# Mutating a nanobody against a Chloroflexota archease domain

The starting design is a 122-residue nanobody with no reliably predicted position on its target, an archease domain-containing protein from Chloroflexota. All structures and outcomes here are computed rather than measured, so real binding may differ.

Target sequence: MNGYKEVEHTADIALQVWAEDFYTLLRKAAEGLYALMGVKLATASTLQRLFTLPQGSKETILVDFLTELLFLVEEDGLFLSGFCFDASQDAISVRSTGEKILTLSREIKAVTFHNLHVETTDQGFSTTITFDV

Starting nanobody: QVQLQESGGGLVQAGGSLRLSCAASGNVSSIRQAGWYRQAPGKEREFVASINRKGRTIYADSVKGRFTISRDNAKNTVYLQMNSLKPEDTAVYYCAVKVSTGVRIPFSYLYWGQGTQVTVSS

Predicted starting complex, target first:
């Protein structure tokens, strides 16, 4: 199964995410992040975004991915979906669909490495991600 | 075409300090986001620190409280102040930046420096 949920017991805001494979984990983490932010989309045309992530540990890739999403929210007012990942030895290229954000209900300042571990499970991967608000 | 010039690496005793610099030049109007990564021999490259355009920072747990990332927007330069250095900080340190080129484009590209060696002796 693939999913996410907000974790109720932390002093910070946290998101639990699980998925069958790592790239699906990234997609569910993106969905969870936008849900935490309370994104409402404008009625507008879609556009394409392309960016790269450095190769590294799964934790580093996850943080870099979500940090790019936060950057695009803050700088360009964009919500991303429809992620396609293409890995090479040096980087992961990410292509996505972008839509303009109308409103947010919560600001998230940063993704953190606090107690971040991407665990392998019988059904894929699982992690809990902590954010600064 | 963007060029990154890293400097400030070297050999230092444990407990010492170093300051790394990464200056972006070429077709650059501003640095959108910048970070430092490191790679020790036989290990995967790991995240160290990043800073966004508004000055918000992220640190790996292993360096939090000891390292400080900062930026000088006028010089398109990013710094990593490394204090209380430990032998386990020994690695090649890489600057990575996402830049605005002054031309509106629908993507951002991450540029890497060539790396600078940091060696911390016990």

Numbering runs sequentially along each chain, not by an antibody scheme. Residues belong to the binder unless identified as the target's. Each trial mutates the incumbent, the best design so far.

## 1. R56D and I58N

With R56D and I58N, the nanobody is predicted to bind less strongly. These CDR2 mutations reverse a charge and make a hydrophobic side chain polar. Neither design docks reliably, so contacts cannot tell us which change matters, and the start remains the incumbent.

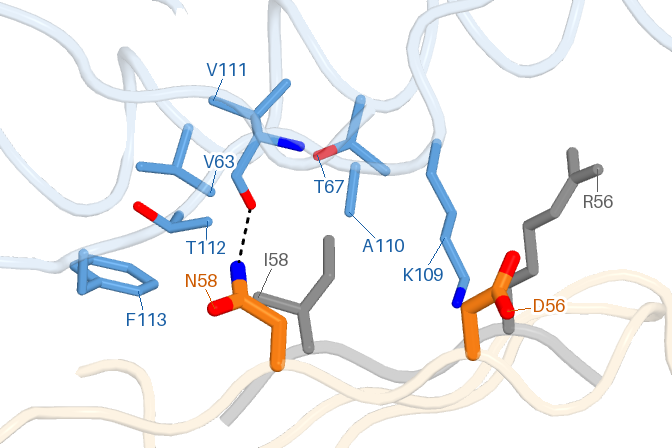
I58N and R56D, with old side chains gray, new ones orange and target residues, including V63, T67 and F113, blue. These views use one predicted model apiece and draw its polar contacts as dashes; a bond that most other predictions lack is treated as absent in the text.

## 2. Q33K and L110P

The computed effect of Q33K and L110P is a reduction in binding. Lysine adds positive charge to CDR1, while proline removes a backbone hydrogen-bond donor from CDR3. Without a dependable complex, neither can be singled out. Both are dropped.

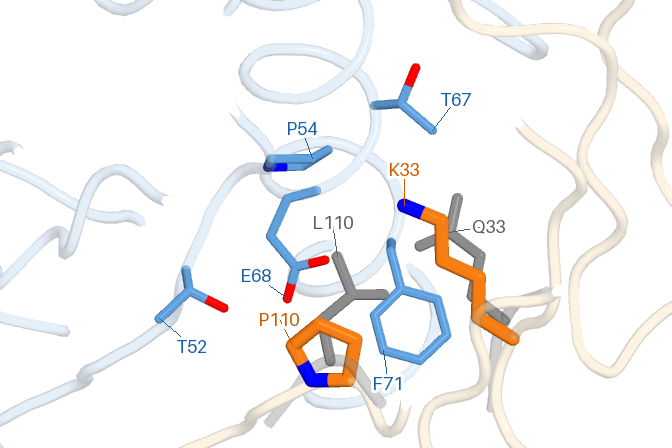
Q33K and L110P with target T52, P54, E68 and F71.

## 3. I58V

In the I58V variant, predicted recognition of the target is poorer than in the incumbent. Valine keeps isoleucine's branching but is one carbon smaller. The lost hydrophobic bulk may matter, though the placement is too uncertain to say. I58 stays.

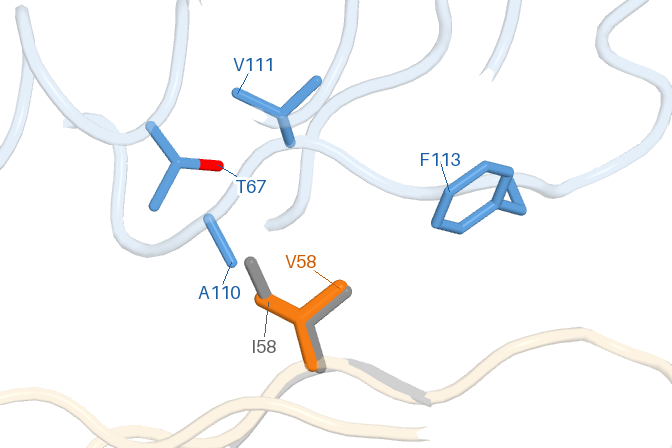
I58V with target T67, A110, V111 and F113.

## 4. I58P

On this prediction, I58P would make binding weaker. Proline shortens the side chain's reach and constrains the backbone, but no trustworthy contacts link either property to the result. The incumbent stands.

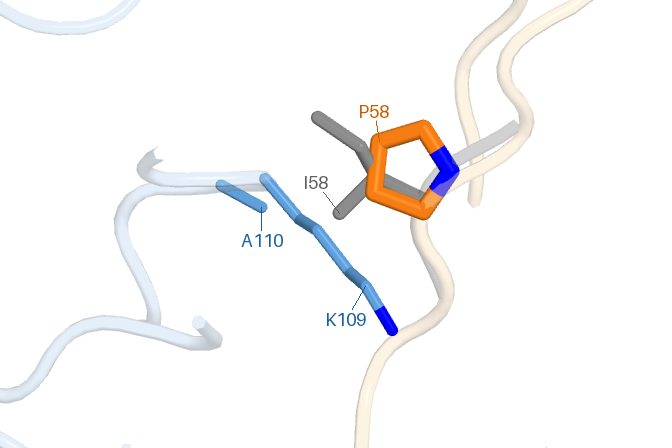
I58P with target K109 and A110, the old binder laid onto the new pose.

## 5. N52V

Once N52V is introduced, the modelled interaction weakens. CDR2 exchanges a hydrogen-bonding amide for a branched hydrocarbon. Docking remains unresolved, leaving the cause open, and N52 is kept.

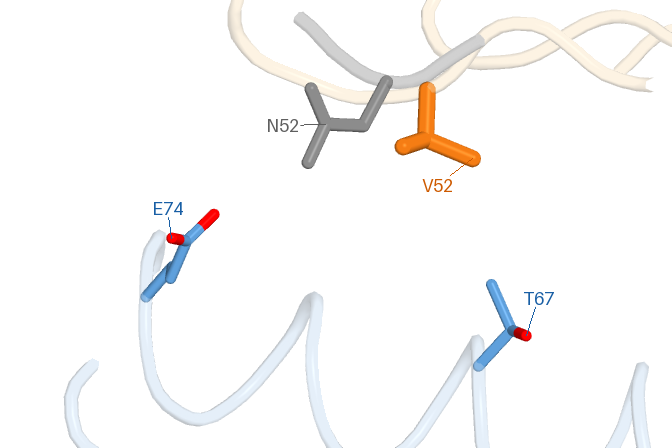
N52V with target T67 and E74.

## 6. R32L, K54S and R56P

If the binder carries R32L, K54S and R56P, it is expected to bind less strongly. Each mutation removes a positive charge from CDR1 or CDR2. That could reduce attraction to acidic target residues, although no reliable structure supports the inference. None is retained.

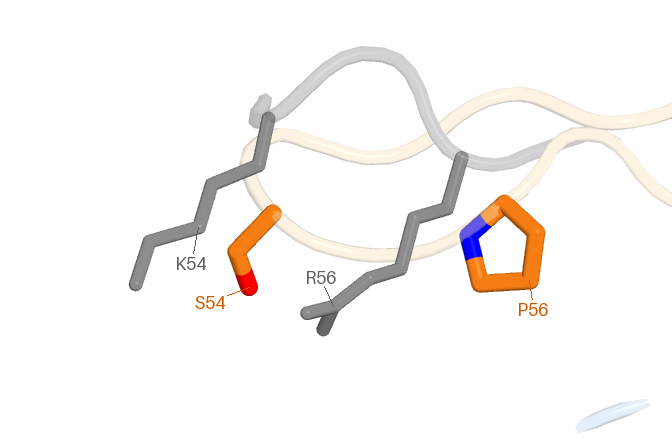
R56P and K54S, the old binder laid onto the new pose, with no target residue close enough to draw.

## 7. K54R

Judged against the incumbent, K54R reduces predicted binding. This CDR2 swap preserves the charge but replaces a compact amine with a broad, flat guanidinium group. There is no settled interface to explain the difference, and lysine stays.

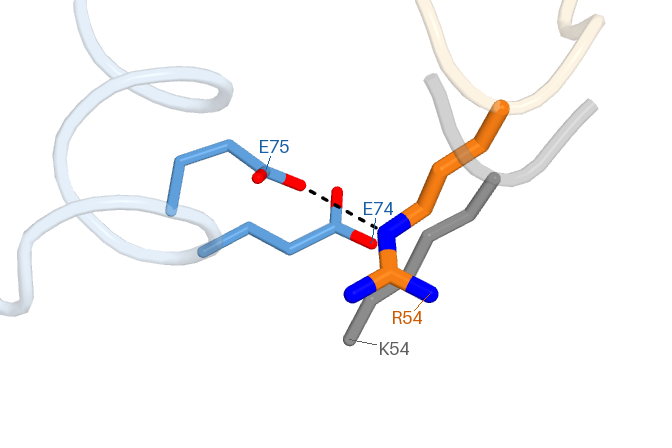
K54R with target E74 and E75.

## 8. R32K, R53L and P106G

In the variant with R32K, R53L and P106G, computed recognition is poorer. CDR1 keeps its charge, CDR2 loses one, and CDR3 gains backbone freedom. The complex is still uncertain and the effects cannot be separated, so the starting design carries on.

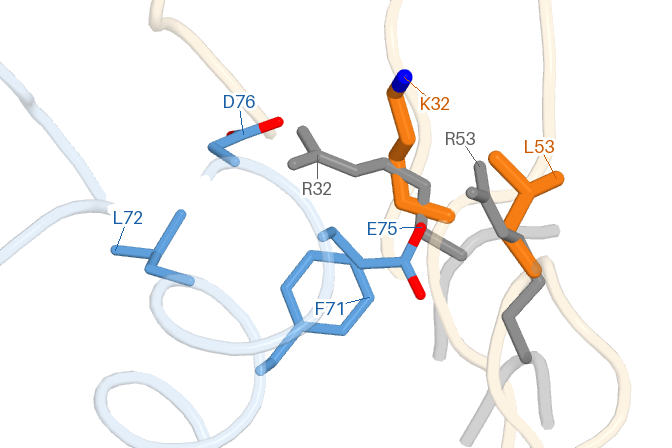
R32K and R53L with target F71, L72, E75 and D76.

## 9. S100R and P106V

On this prediction, S100R and P106V would make binding far stronger. The previously unplaced nanobody now has a defined interface. In CDR3, R100 forms a salt bridge with target D76 and rests against target F71, both helix residues, although it also comes near the like charge of target R49.

V106 lies against that same arginine and makes a backbone-to-backbone hydrogen bond with target L50, on a strand. Arginine plausibly supplies reach and charge that serine lacks, while valine suits strand pairing better than proline. Neither mutation is tested alone, and both enter the new incumbent.

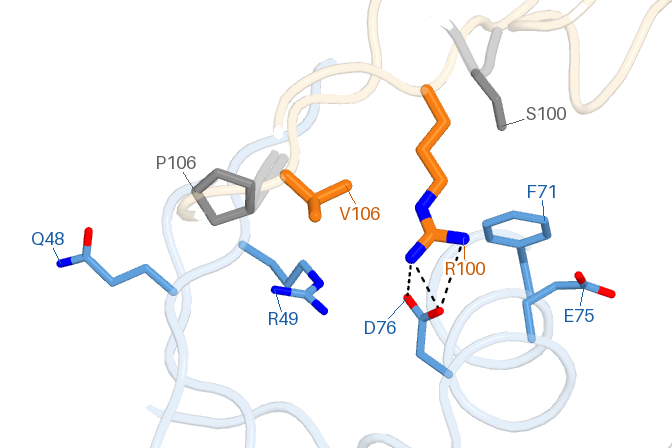
P106V and S100R with target R49, F71 and D76.

## 10. I58L, S108T and L110I

Once I58L, S108T and L110I are introduced, the predicted interaction strengthens greatly. L58 meets target F113, as isoleucine does. In CDR3, T108 keeps serine's backbone hydrogen bonds to target L50 and T52 and its hydrogen bond to target E68. With its extra methyl group, it also fits against target F51 and E68. I110 retains leucine's contact with target P54 and adds target L53.

Threonine and isoleucine branch at the beta carbon and favor extended backbones, so they may steady the strand pairing. The framework also gains contacts: Y37 with target T60, E44 with target S57, and a backbone hydrogen bond from R45 to that serine. Meanwhile, I105 loosens its contact with target Q48. The gain belongs to the three mutations as a set, and all carry forward.

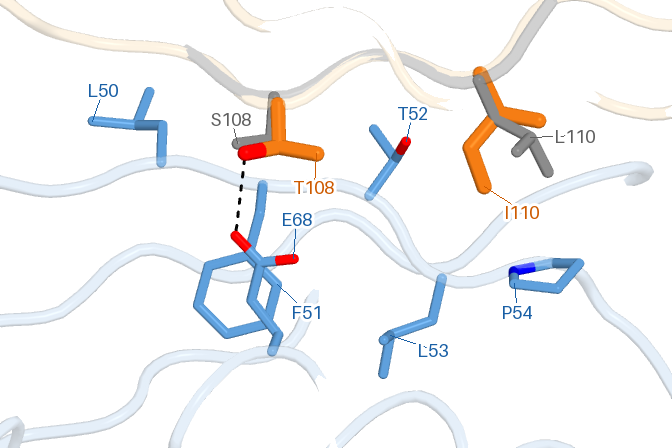
S108T and L110I with target L50 through P54 and E68.

## 11. L58D and I105F

With L58D and I105F, the binder is predicted to bind far less strongly. In the incumbent, L58 sits against target F113, while I105 in CDR3 only grazes target Q48 and L50. The variant no longer docks reliably. Aspartate may be a poor partner for the aromatic ring, or phenylalanine may crowd CDR3. Both are discarded.

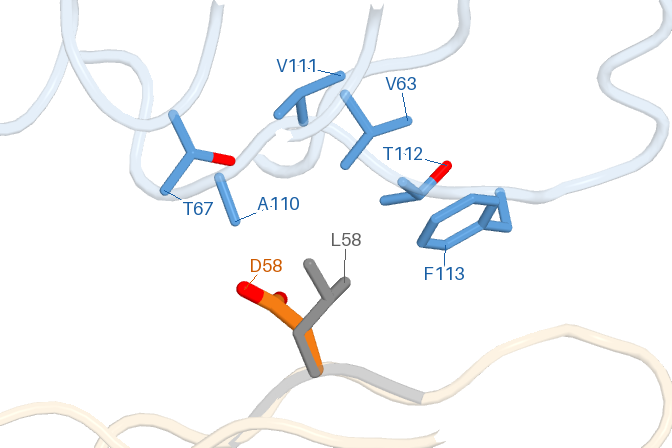
L58D with target V63, T67 and F113, the variant laid onto the earlier design's pose.

## 12. L58R and I110M

The modelled effect of L58R and I110M is a large reduction in binding. Arginine puts a charge where leucine meets target F113, and flexible methionine replaces the branched side chain lying on target L53 and P54. Either could disturb a hydrophobic fit, but the variant's placement is too doubtful to show how. The incumbent holds.

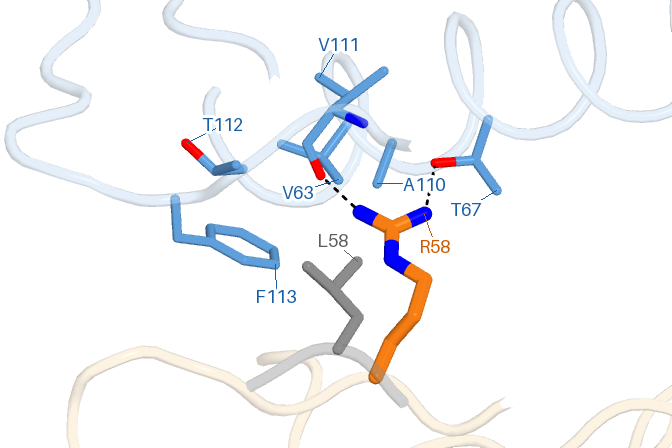
L58R with target V63, T67, V111 and F113.

## 13. L58V, R100W and F107L

In the variant with L58V, R100W and F107L, predicted recognition is far poorer. Tryptophan cannot reproduce R100's salt bridge with target D76, though it removes the like charge near target R49. The other mutations shrink L58, which contacts target F113, and CDR3's F107, which contacts target L50. No dependable complex remains to apportion the loss, and none is kept.

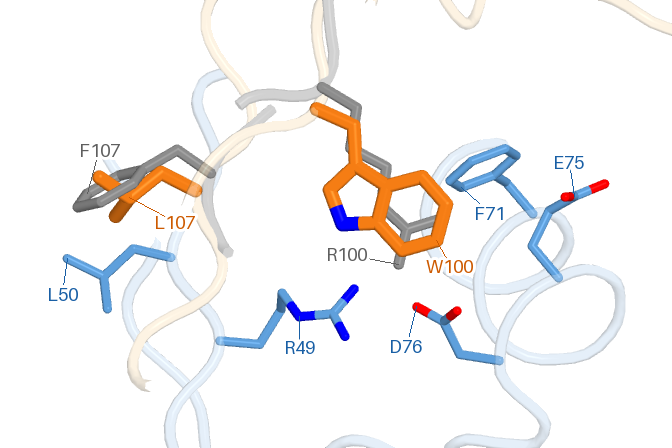
R100W and F107L with target R49, L50, F71 and D76.

## 14. R32L, L58I and Y59N

On this prediction, R32L, L58I and Y59N would make binding much weaker. In the incumbent, R32 forms a salt bridge with target E68 and leans on target F71. L58 rests on target F113, which Y59 merely brushes. The variant has no well-defined position.

Isoleucine at 58 is compatible with docking in trial 9, so losing the salt bridge is a plausible cause, though Y59N may also contribute. The incumbent is unchanged.

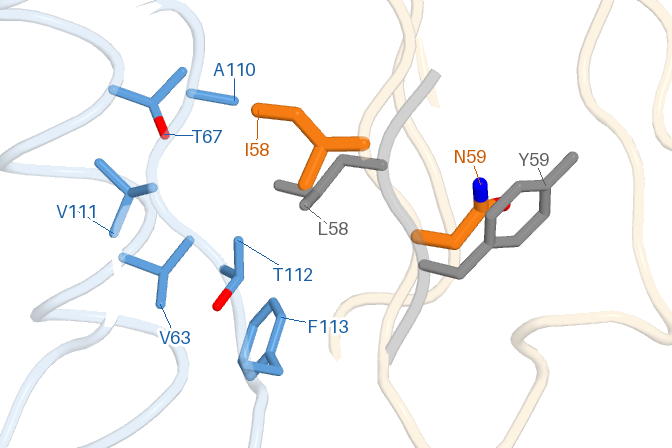
L58I and Y59N with target V63, T67, T112 and F113.

## 15. R104D

Once R104D is introduced, the computed interaction strengthens. Neither side chain at this CDR3 position touches the target consistently, and elsewhere framework D61 loses its contact with target F113, so contacts do not explain the gain. A less positive loop may sit more comfortably near target R49, but that is conjecture. R104D is kept.

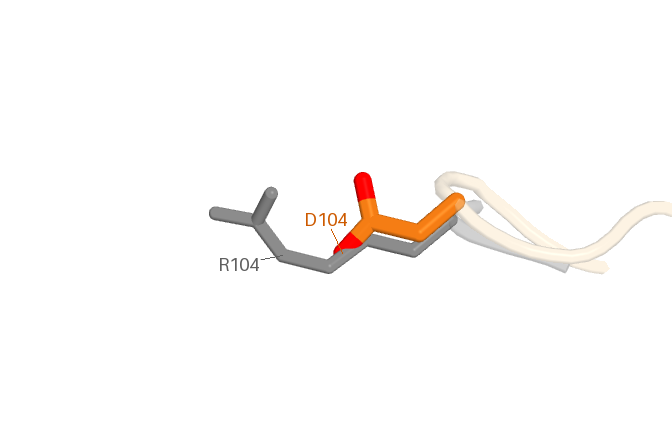
R104D, with no target residue close enough to draw.

## The resulting design

The best design combines I58L, S100R, R104D, P106V, S108T and L110I. Its interface is modelled with confidence, and its predicted binding is far better than the start's.

Final sequence: QVQLQESGGGLVQAGGSLRLSCAASGNVSSIRQAGWYRQAPGKEREFVASINRKGRTLYADSVKGRFTISRDNAKNTVYLQMNSLKPEDTAVYYCAVKVRTGVDIVFTYIYWGQGTQVTVSS

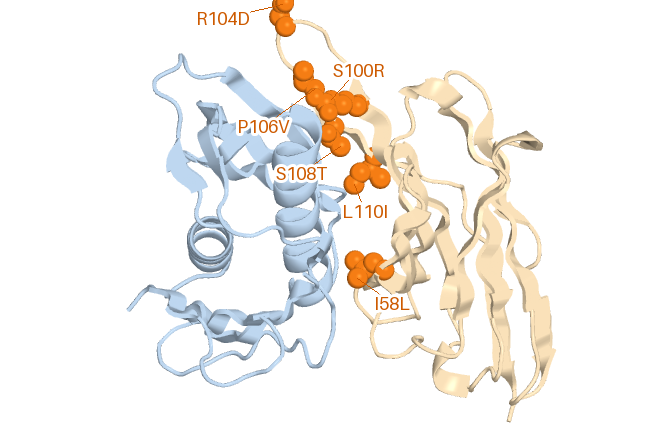
The final complex, with the target pale blue, the binder pale orange and side chains that differ from the start as orange spheres.

## What this target wants

The predictions favor a CDR3 that pairs with the target strand at L50 and T52. Beta-branched V106, T108 and I110 suit this stretch, with T108 also hydrogen bonding to target E68. I105 and F107 cover target L50, and Y109 lies on target T52.

Along the target's acidic helix, they favor long, positive side chains. K98 pairs with target D64, R32 with target E68, K54 with target E74 and E75, R56 with target E74, and R100 with target D76. R32 and R100 also lie against target F71. At position 104, which lacks a steady partner, aspartate is preferred to arginine.

Hydrophobic and aromatic side chains complete the modelled interface: L58 and F47 on target F113, and Y37 and W112 on target P54. F47, Y37 and W112 are framework residues, so that surface is worth preserving too.

The predictions argue against charge, proline or smaller side chains at 58, and against removing the positive charges facing the helix. Even the conservative K54R is unfavorable in the starting design, as is N52V. Most other preferences come from grouped mutations, so they support the combination more firmly than any single residue.